# Designing a nanobody against an Mrr domain protein

The target is a type IV restriction endonuclease Mrr domain-containing protein from Terribacillus saccharophilus.

Target sequence: MSGHEFEVYLKALFANKGYLVKATPGSGDFGADLIIEKEEKRIAIQAKRYSQPVGVKAVQEVIAVAAMNYYNCTDAWVVSNNTYTKSAVQMAIRTNVQLMDREDLINMILENKSKVSVTL

Starting nanobody: QVQLQESGGGLVQAGGSLRLSCAASERLSKTSVMGWFRQGPGKEREFAAAIGYFGINTYYADSVKGRFTISRDNDKNTVYLQMNSLKPDDTAVYYCAALENTYRVRYFGAEDADYWGQGTQVTVSS

Predicted structure:
């Protein structure tokens, strides 16, 4: 699965969770791959399809995008099919960036399949 | 100092449902995790469920998956635990817990929590 295919998959996944998914401009320099909205939250997301743990650079990129007036984001997330380095985790905590790793995605996928029972 | 207050415990028949609530006295950070632990008679306190600030990251102990649902309302500083298909083995004191400054909901040990509630008793009869 390519990085683009990963982004397409994430868009569907967040839409199923009730987020409005917005396209970002096609520039790779700004760090956000998706913008999602729910209620009063507007979230910049950096999606990383890596074969290695995601480093601190991904956190730095999403922070920079979330600070741009053009996007008007309230929050910043990094989402990956892999894990994160210790330095990425430490920076994310200090900057209030939400991280989602492989296991978080797996759990979110499994919960979507079981939501039929929650609709009671 | 943040205080956590549980409510919603009680006596219920096996197969029944209960909804627990836990209100925090003030807003927690966007990197906070809230969750539930439980302690059955003669057992150690064990993890049940956790949820991140945005509500999308959740994690459940294997023993409660598919039966319990955790949710969070940040406008009310409250976390909920919807417990369905209750079994006698679910009988326990349920404790609300919160941990600041973490991104992980996957599991946090009792030693990691910054705040604890006083607990609410859930009793499931046969």
């Amino acid at each position: 699965m390519s990085g683009h295919e990963f982004e397409v998959y994430l868009k569907a996944l967040f839409a199923n969770k009730g987020y409005l998914v917005k396209a970002t401009p096609g520039s790779g320099d700004f760090g956000a791959d998706l913008i999602i909205e729910k209620e009063e939250k507007r979230i910049a997301i950096q999606a990383k399809r890596y074969s290695q743990p995601v480093g601190v650079k991904a956190v730095q990129e999403v922070i920079a995008v979330a600070a741009m007036n053009y996007y008007n984001c309230t929050d910043a997330w990094v989402v990956s099919n892999n894990t994160y380095t210790k330095s990425a985790v430490q920076m994310a905590i200090r900057t209030n960036v939400q991280l989602m790793d492989r296991e978080d995605l797996i759990n979110m996928i499994l919960e979507n399949k079981s939501k039929v029972s929650v609709t009671l | 100092q943040v205080q956590l207050q549980e409510s919603g415990g009680g006596l219920v028949q096996a197969g029944g449902s209960l909804r627990l609530s836990c209100a925090a006295s003030e807003r927690l950070s966007k990197t906070s995790v809230m969750g539930w632990f439980r302690q059955g008679p003669g057992k150690e306190r064990e993890f049940a469920a956790a949820i991140g600030y945005f509500g999308i990251n959740t994690y459940y102990a294997d023993s409660v998956k598919g039966r319990f649902t955790i949710s969070r309302d940040n406008d009310k500083n409250t976390v909920y635990l919807q417990m369905n298909s209750l079994k006698p083995d679910d009988t326990a004191v349920y404790y609300c817990a919160a941990l600041e400054n973490t991104y992980r909901v996957r599991y946090f040990g009792a030693e990691d929590a910054d705040y604890w509630g006083q607990g609410t008793q859930v009793t499931v009869s046969s």

The site spans helices, strands and loops of the target. It mixes hydrophobic residues, such as Trp77, Ile93 and Met100, with acidic ones, such as Asp75, Asp101 and Asp104, and a few lysines.

Every effect on binding described here, like every structure, is computed rather than measured. Numbering runs sequentially along each chain and follows no antibody scheme. Each candidate is made from the incumbent, the best design so far, and compared with it. The first incumbent is the starting nanobody, which has no reliable predicted placement on the target.

## 1. K30R + T31D + V105Y

With K30R + T31D + V105Y, computed binding goes down. Two replacements lie in the binder's first binding loop, CDR1, and one in CDR3. Neither this candidate nor the incumbent docks convincingly, so contacts cannot explain the difference.

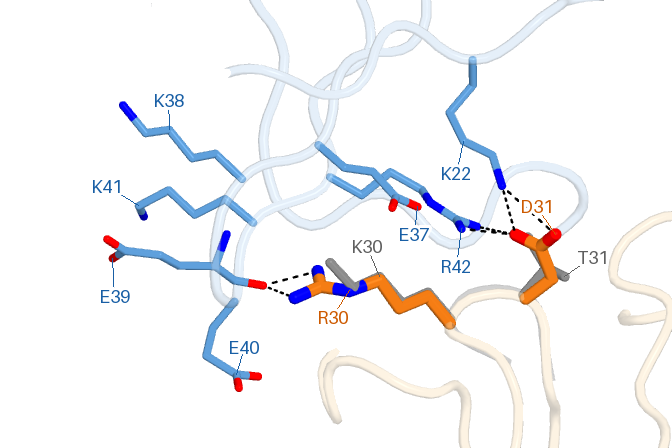
K30R + T31D near target Lys22, Glu37 and Lys41, with the old binder laid onto the new pose, old side chains in gray, new ones in orange and target residues in blue. Here and below, any dashes link polar atoms that lie close in one sampled model; the discussion ignores those that don't recur across predictions.

## 2. K30R + Y53K + T58E

The candidate K30R + Y53K + T58E comes out behind in the prediction. It exchanges one basic residue for another in CDR1 and adds two opposite charges to CDR2. Its placement remains uncertain, and no single replacement can be blamed.

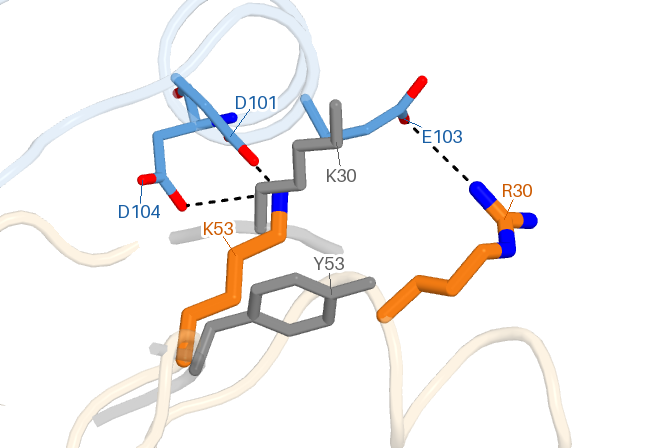
K30R + Y53K near target Asp101, Glu103 and Asp104, with the old binder laid onto the new pose.

## 3. F54Y + T58R + Y103N

Together, F54Y + T58R + Y103N are predicted to be helpful, and this candidate becomes the incumbent. The binder now has a defined pose. In CDR2, its Tyr54 rests against target Asp75, Trp77 and Gln98 and hydrogen-bonds to Asp75, which a phenylalanine side chain cannot do. Its Arg58 forms a salt bridge with target Glu111 and a backbone hydrogen bond to Asn107, though it also lies near the target's positively charged Lys17.

In CDR3, binder Asn103 touches target Leu99 and hydrogen-bonds to the backbone of Val97 and Leu99, a role that suits a short amide. Any of the three could contribute, and this comparison does not separate them.

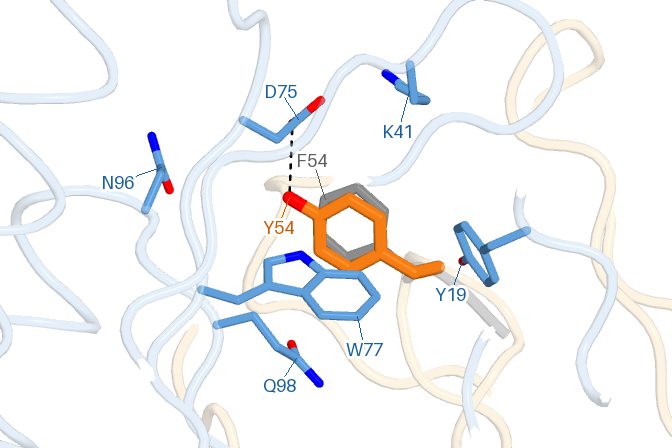
F54Y with target Lys41, Asp75, Trp77 and Gln98.

## 4. Y59S

Computed binding falls with Y59S. In the incumbent, Tyr59 of CDR2 hydrogen-bonds to target Asp104 and lies against target Asn107. Serine keeps a hydroxyl but is probably too short to reach the same partners, and the candidate has no dependable pose.

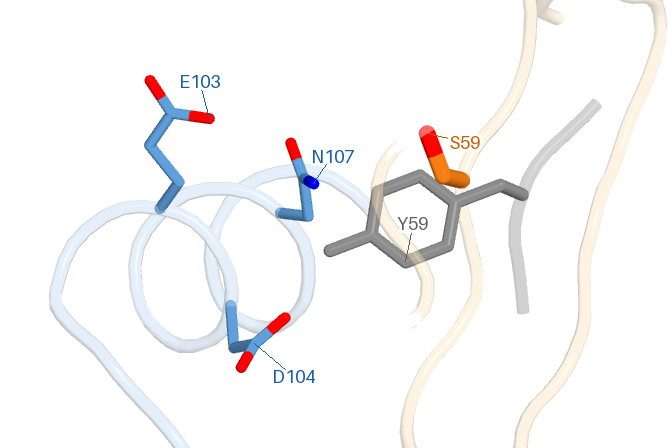
Y59S with target Glu103, Asp104 and Asn107.

## 5. R106N

R106N is predicted to be very harmful. Arg106, in the binder's CDR3, forms salt bridges with target Asp101, Glu103 and Asp104. With asparagine, the binder's placement becomes uncertain. The likely reason is that a short, neutral side chain cannot stand in for a long, positive one facing a cluster of carboxylates.

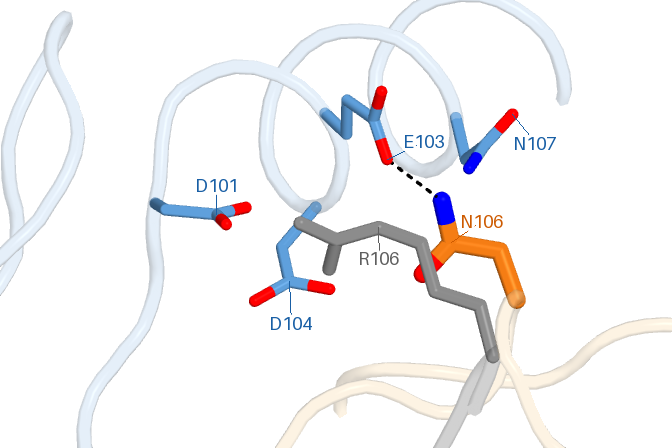
R106N with target Asp101, Glu103, Asp104 and Asn107.

## 6. Y54F

The reversion Y54F comes out far behind in the prediction. It removes only the hydroxyl through which binder Tyr54 can bond to target Asp75, yet the candidate no longer docks reliably. This isolates one replacement from candidate 3 and suggests that the hydrogen bond helps to fix the pose.

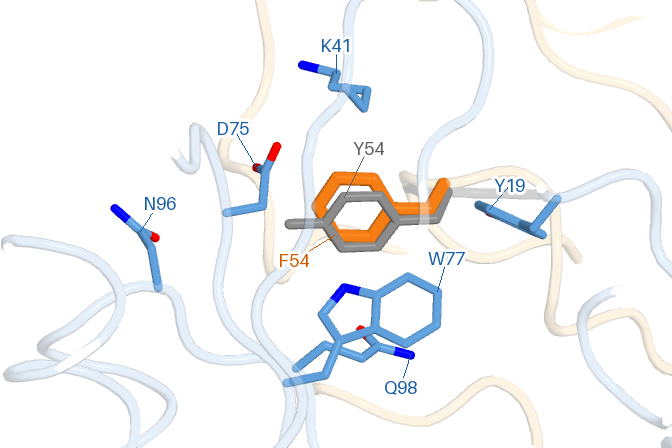
Y54F laid onto the earlier design's pose, with target Asp75, Trp77 and Gln98.

## 7. T102Q

With T102Q, computed binding goes down. Thr102 in the binder's CDR3 only grazes target Ile93, and glutamine finds no lasting contact. So small a change in contacts does not explain the loss.

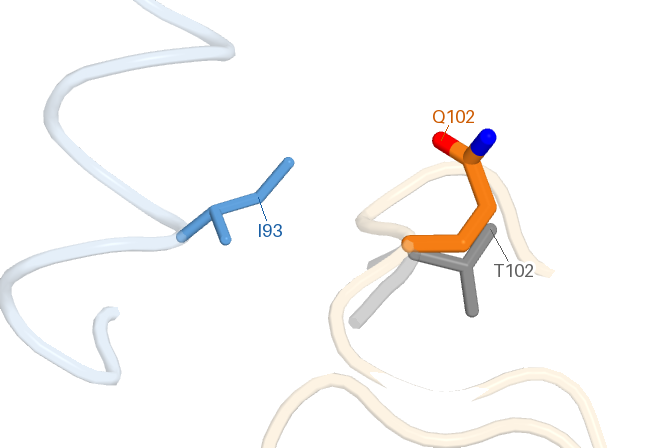
T102Q with target Ile93.

## 8. T31V

T31V comes out ahead in the prediction and is carried forward. Thr31 in the binder's CDR1 lies against target Asn96, and valine keeps that contact while adding target Ile93. The two side chains have nearly the same shape, but valine carries a methyl in place of the hydroxyl, which plausibly suits a hydrophobic neighbour better. Elsewhere, binder Arg58 is no longer close to target Lys17.

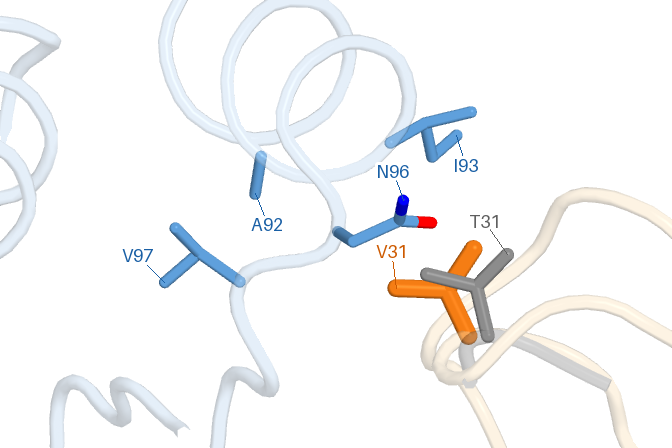
T31V with target Ala92, Ile93, Asn96 and Val97.

## 9. Y54F with Val31 present

On the new incumbent, Y54F sends computed binding sharply down. Binder Tyr54 here touches target Lys41, Asp75, Trp77 and Gln98 and still bonds to Asp75. With phenylalanine, no trustworthy pose emerges, so the added CDR1 contact apparently cannot make up for the hydroxyl.

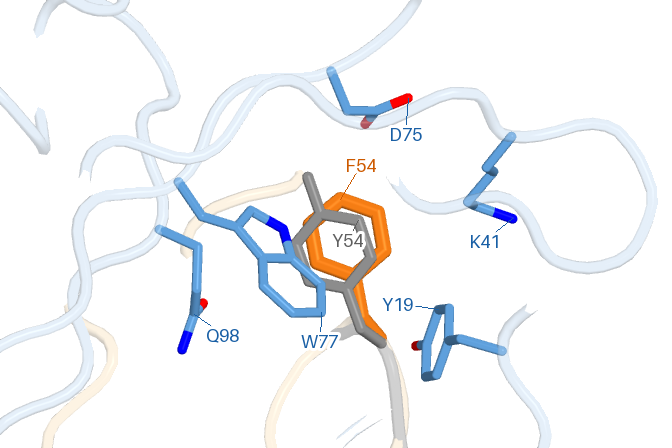
Y54F laid onto the earlier design's pose, with target Lys41, Asp75, Trp77 and Gln98.

## 10. T102L

T102L is predicted to be strongly harmful. Binder Thr102 makes only glancing contact with target Ile93, but with leucine the whole pose becomes uncertain. Since polar glutamine and nonpolar leucine both lose, size or loop conformation may matter more than polarity here, although the contacts do not establish this.

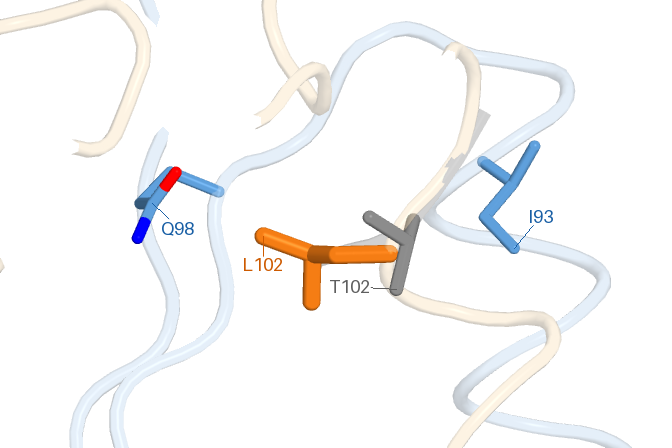
T102L laid onto the earlier design's pose, with target Ile93 and Gln98.

## 11. N101Y

The prediction puts N101Y far behind the incumbent. Asn101 in the binder's CDR3 sits against target Ile93, whereas the tyrosine candidate cannot be placed reliably. An aromatic ring can pack well against isoleucine, but this position may lack room for one.

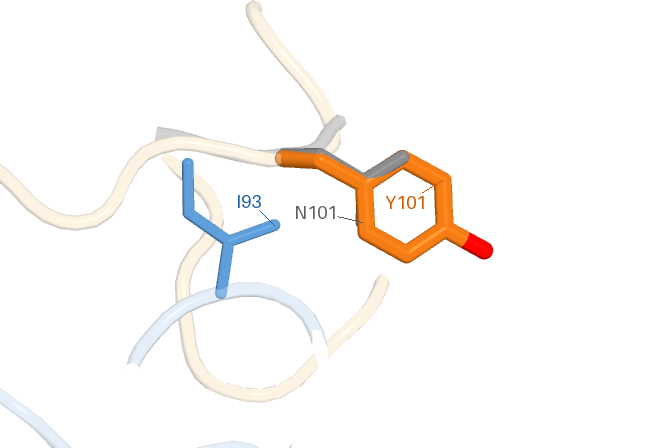
N101Y laid onto the earlier design's pose, with target Ile93.

## 12. N57L

With N57L, computed binding goes up, and the candidate becomes the incumbent. Asn57 in the binder's CDR2 touches target Met100 and Asp104 without hydrogen-bonding to them. Leucine keeps both contacts and also reaches target Met108. A nonpolar side chain probably suits these methionines better than an amide, which is costly to remove from water. The gain comes even though binder Arg58 is again near target Lys17.

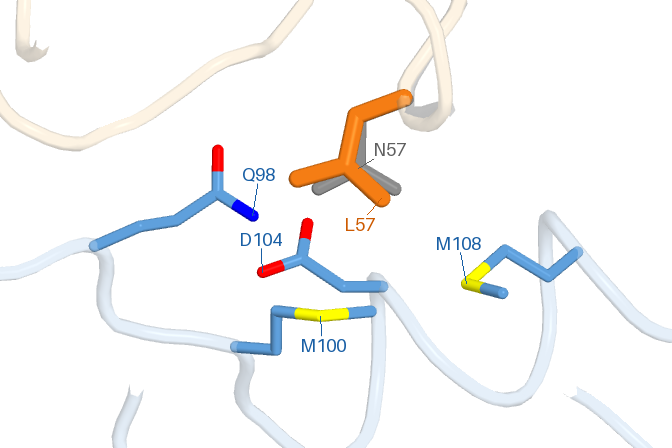
N57L with target Gln98, Met100, Asp104 and Met108.

## 13. Y54N + L57N + T102Y

The combination Y54N + L57N + T102Y comes out far behind in the prediction. Binder Asn54 retains only the contact with target Trp77, binder Asn57 gives up target Met108, and binder Tyr102 merely brushes target Ile93. The pose also moves, and binder Ile56 loses its contact with target Lys17. The loss cannot be divided among the three replacements.

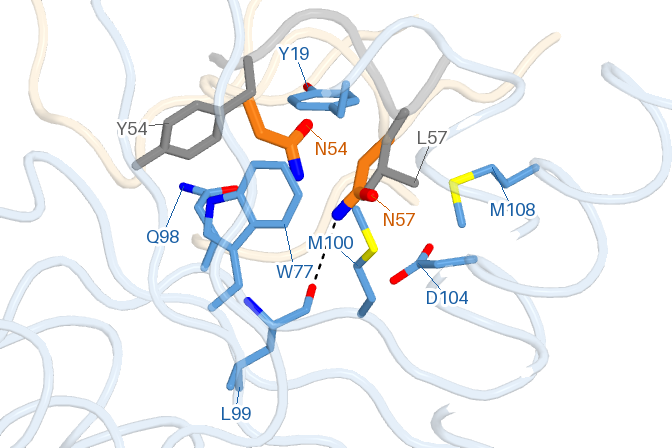
Y54N + L57N with target Trp77, Gln98, Met100, Asp104 and Met108.

## 14. Y54N

On its own, Y54N is predicted to be very harmful. The packing of binder Tyr54 and its bond to target Asp75 give way to an uncertain pose. Asparagine can donate a hydrogen bond, so polarity alone seems insufficient. The reach and flat surface of the ring probably matter too.

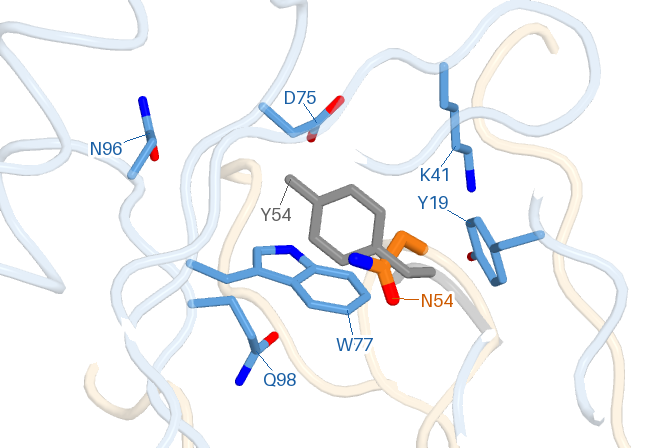
Y54N with target Lys41, Asp75, Trp77 and Gln98.

## 15. Y54F with Val31 and Leu57 present

Computed binding drops steeply when Y54F is made on this incumbent. This time the candidate keeps a defined pose, which allows a direct comparison. Binder Phe54 still lies against target Asp75, Trp77 and Gln98, but the hydrogen bond to Asp75 and the contact with target Lys41 are gone. Since most of the packing survives, the hydroxyl is the likely source of tyrosine's advantage.

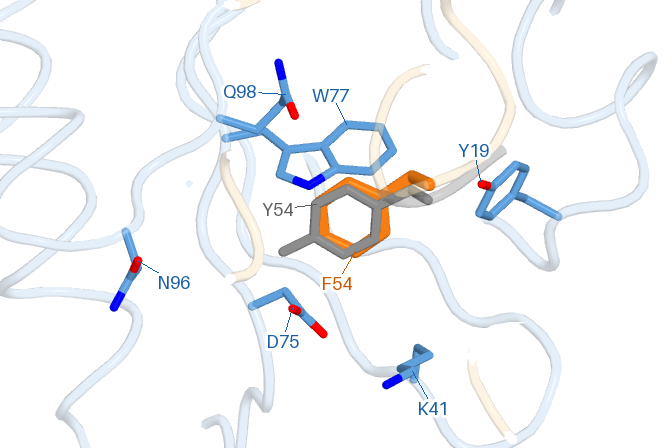
Y54F with target Tyr19, Lys41, Asp75, Trp77 and Gln98.

## 16. Y54F + N101L + R104Y

The candidate Y54F + N101L + R104Y falls far behind in the prediction. The binder shifts, and none of the new side chains holds a steady contact. Lost are the interactions of binder Tyr54, the contact of binder Asn101 with target Ile93, and the salt bridge from Arg104 in CDR3 to target Asp101. Binder Ile56 also leaves target Tyr19. Because Y54F alone causes a large predicted loss, we learn little about the other two replacements.

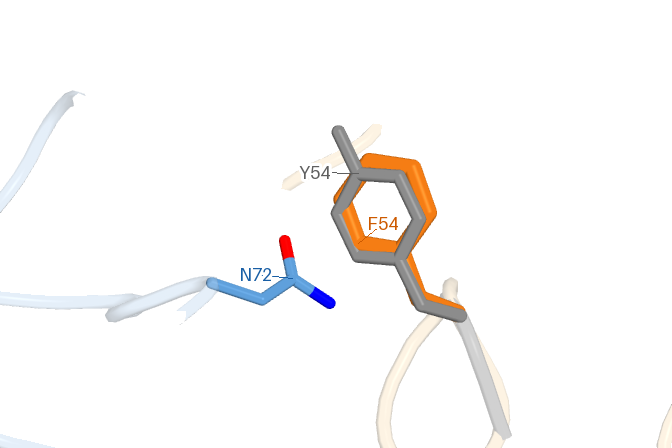
Y54F near target Asn72, with the old binder laid onto the new pose.

## What this target wants from a binder

The best design overall is candidate 12, which carries T31V + F54Y + N57L + T58R + Y103N. It comes out far ahead of the starting nanobody in the prediction, and its interface is modelled with confidence.

Final sequence: QVQLQESGGGLVQAGGSLRLSCAASERLSKVSVMGWFRQGPGKEREFAAAIGYYGILRYYADSVKGRFTISRDNDKNTVYLQMNSLKPDDTAVYYCAALENTNRVRYFGAEDADYWGQGTQVTVSS

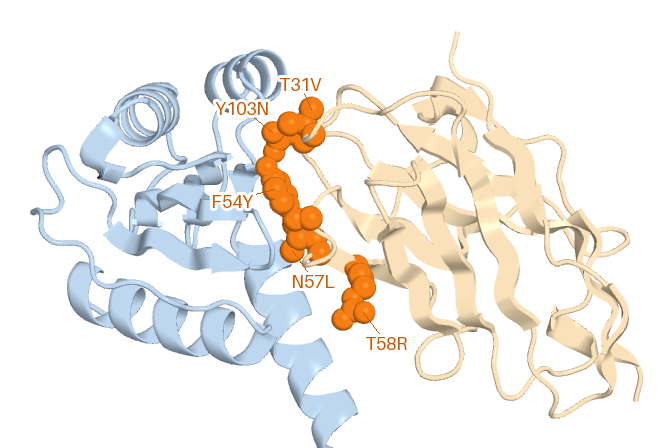
The whole final complex, with the target in pale blue, the binder in pale orange and the side chains that differ from the start as orange spheres.

In the binder's CDR2, the predictions favor tyrosine at position 54, apparently because it supplies both a ring against target Trp77 and a hydroxyl for target Asp75. They also favor leucine at 57, against target Met100 and Met108, and tyrosine at 59, reaching target Asp104. Binder Ile56 sits among target Phe14, Tyr19, Trp77 and Met108, and binder Arg58 pairs with target Glu111 despite the target's nearby Lys17 and Lys115. Neither of these two binder residues is tested alone.

In CDR3, the predictions favor positive charge facing the target's Asp101, Glu103 and Asp104, most clearly from binder Arg106. Binder Arg104 adds a salt bridge and binder Asn103 bonds to the target backbone, though both are varied only in combinations. In CDR1, a small hydrophobic valine at 31 is favored beside target Ile93, while binder Lys30 pairs with target Asp75.

The binder changes to avoid, by these predictions, are removing the ring or the hydroxyl at 54, shortening Tyr59, neutralizing Arg106, and putting larger side chains in place of Asn101 or Thr102.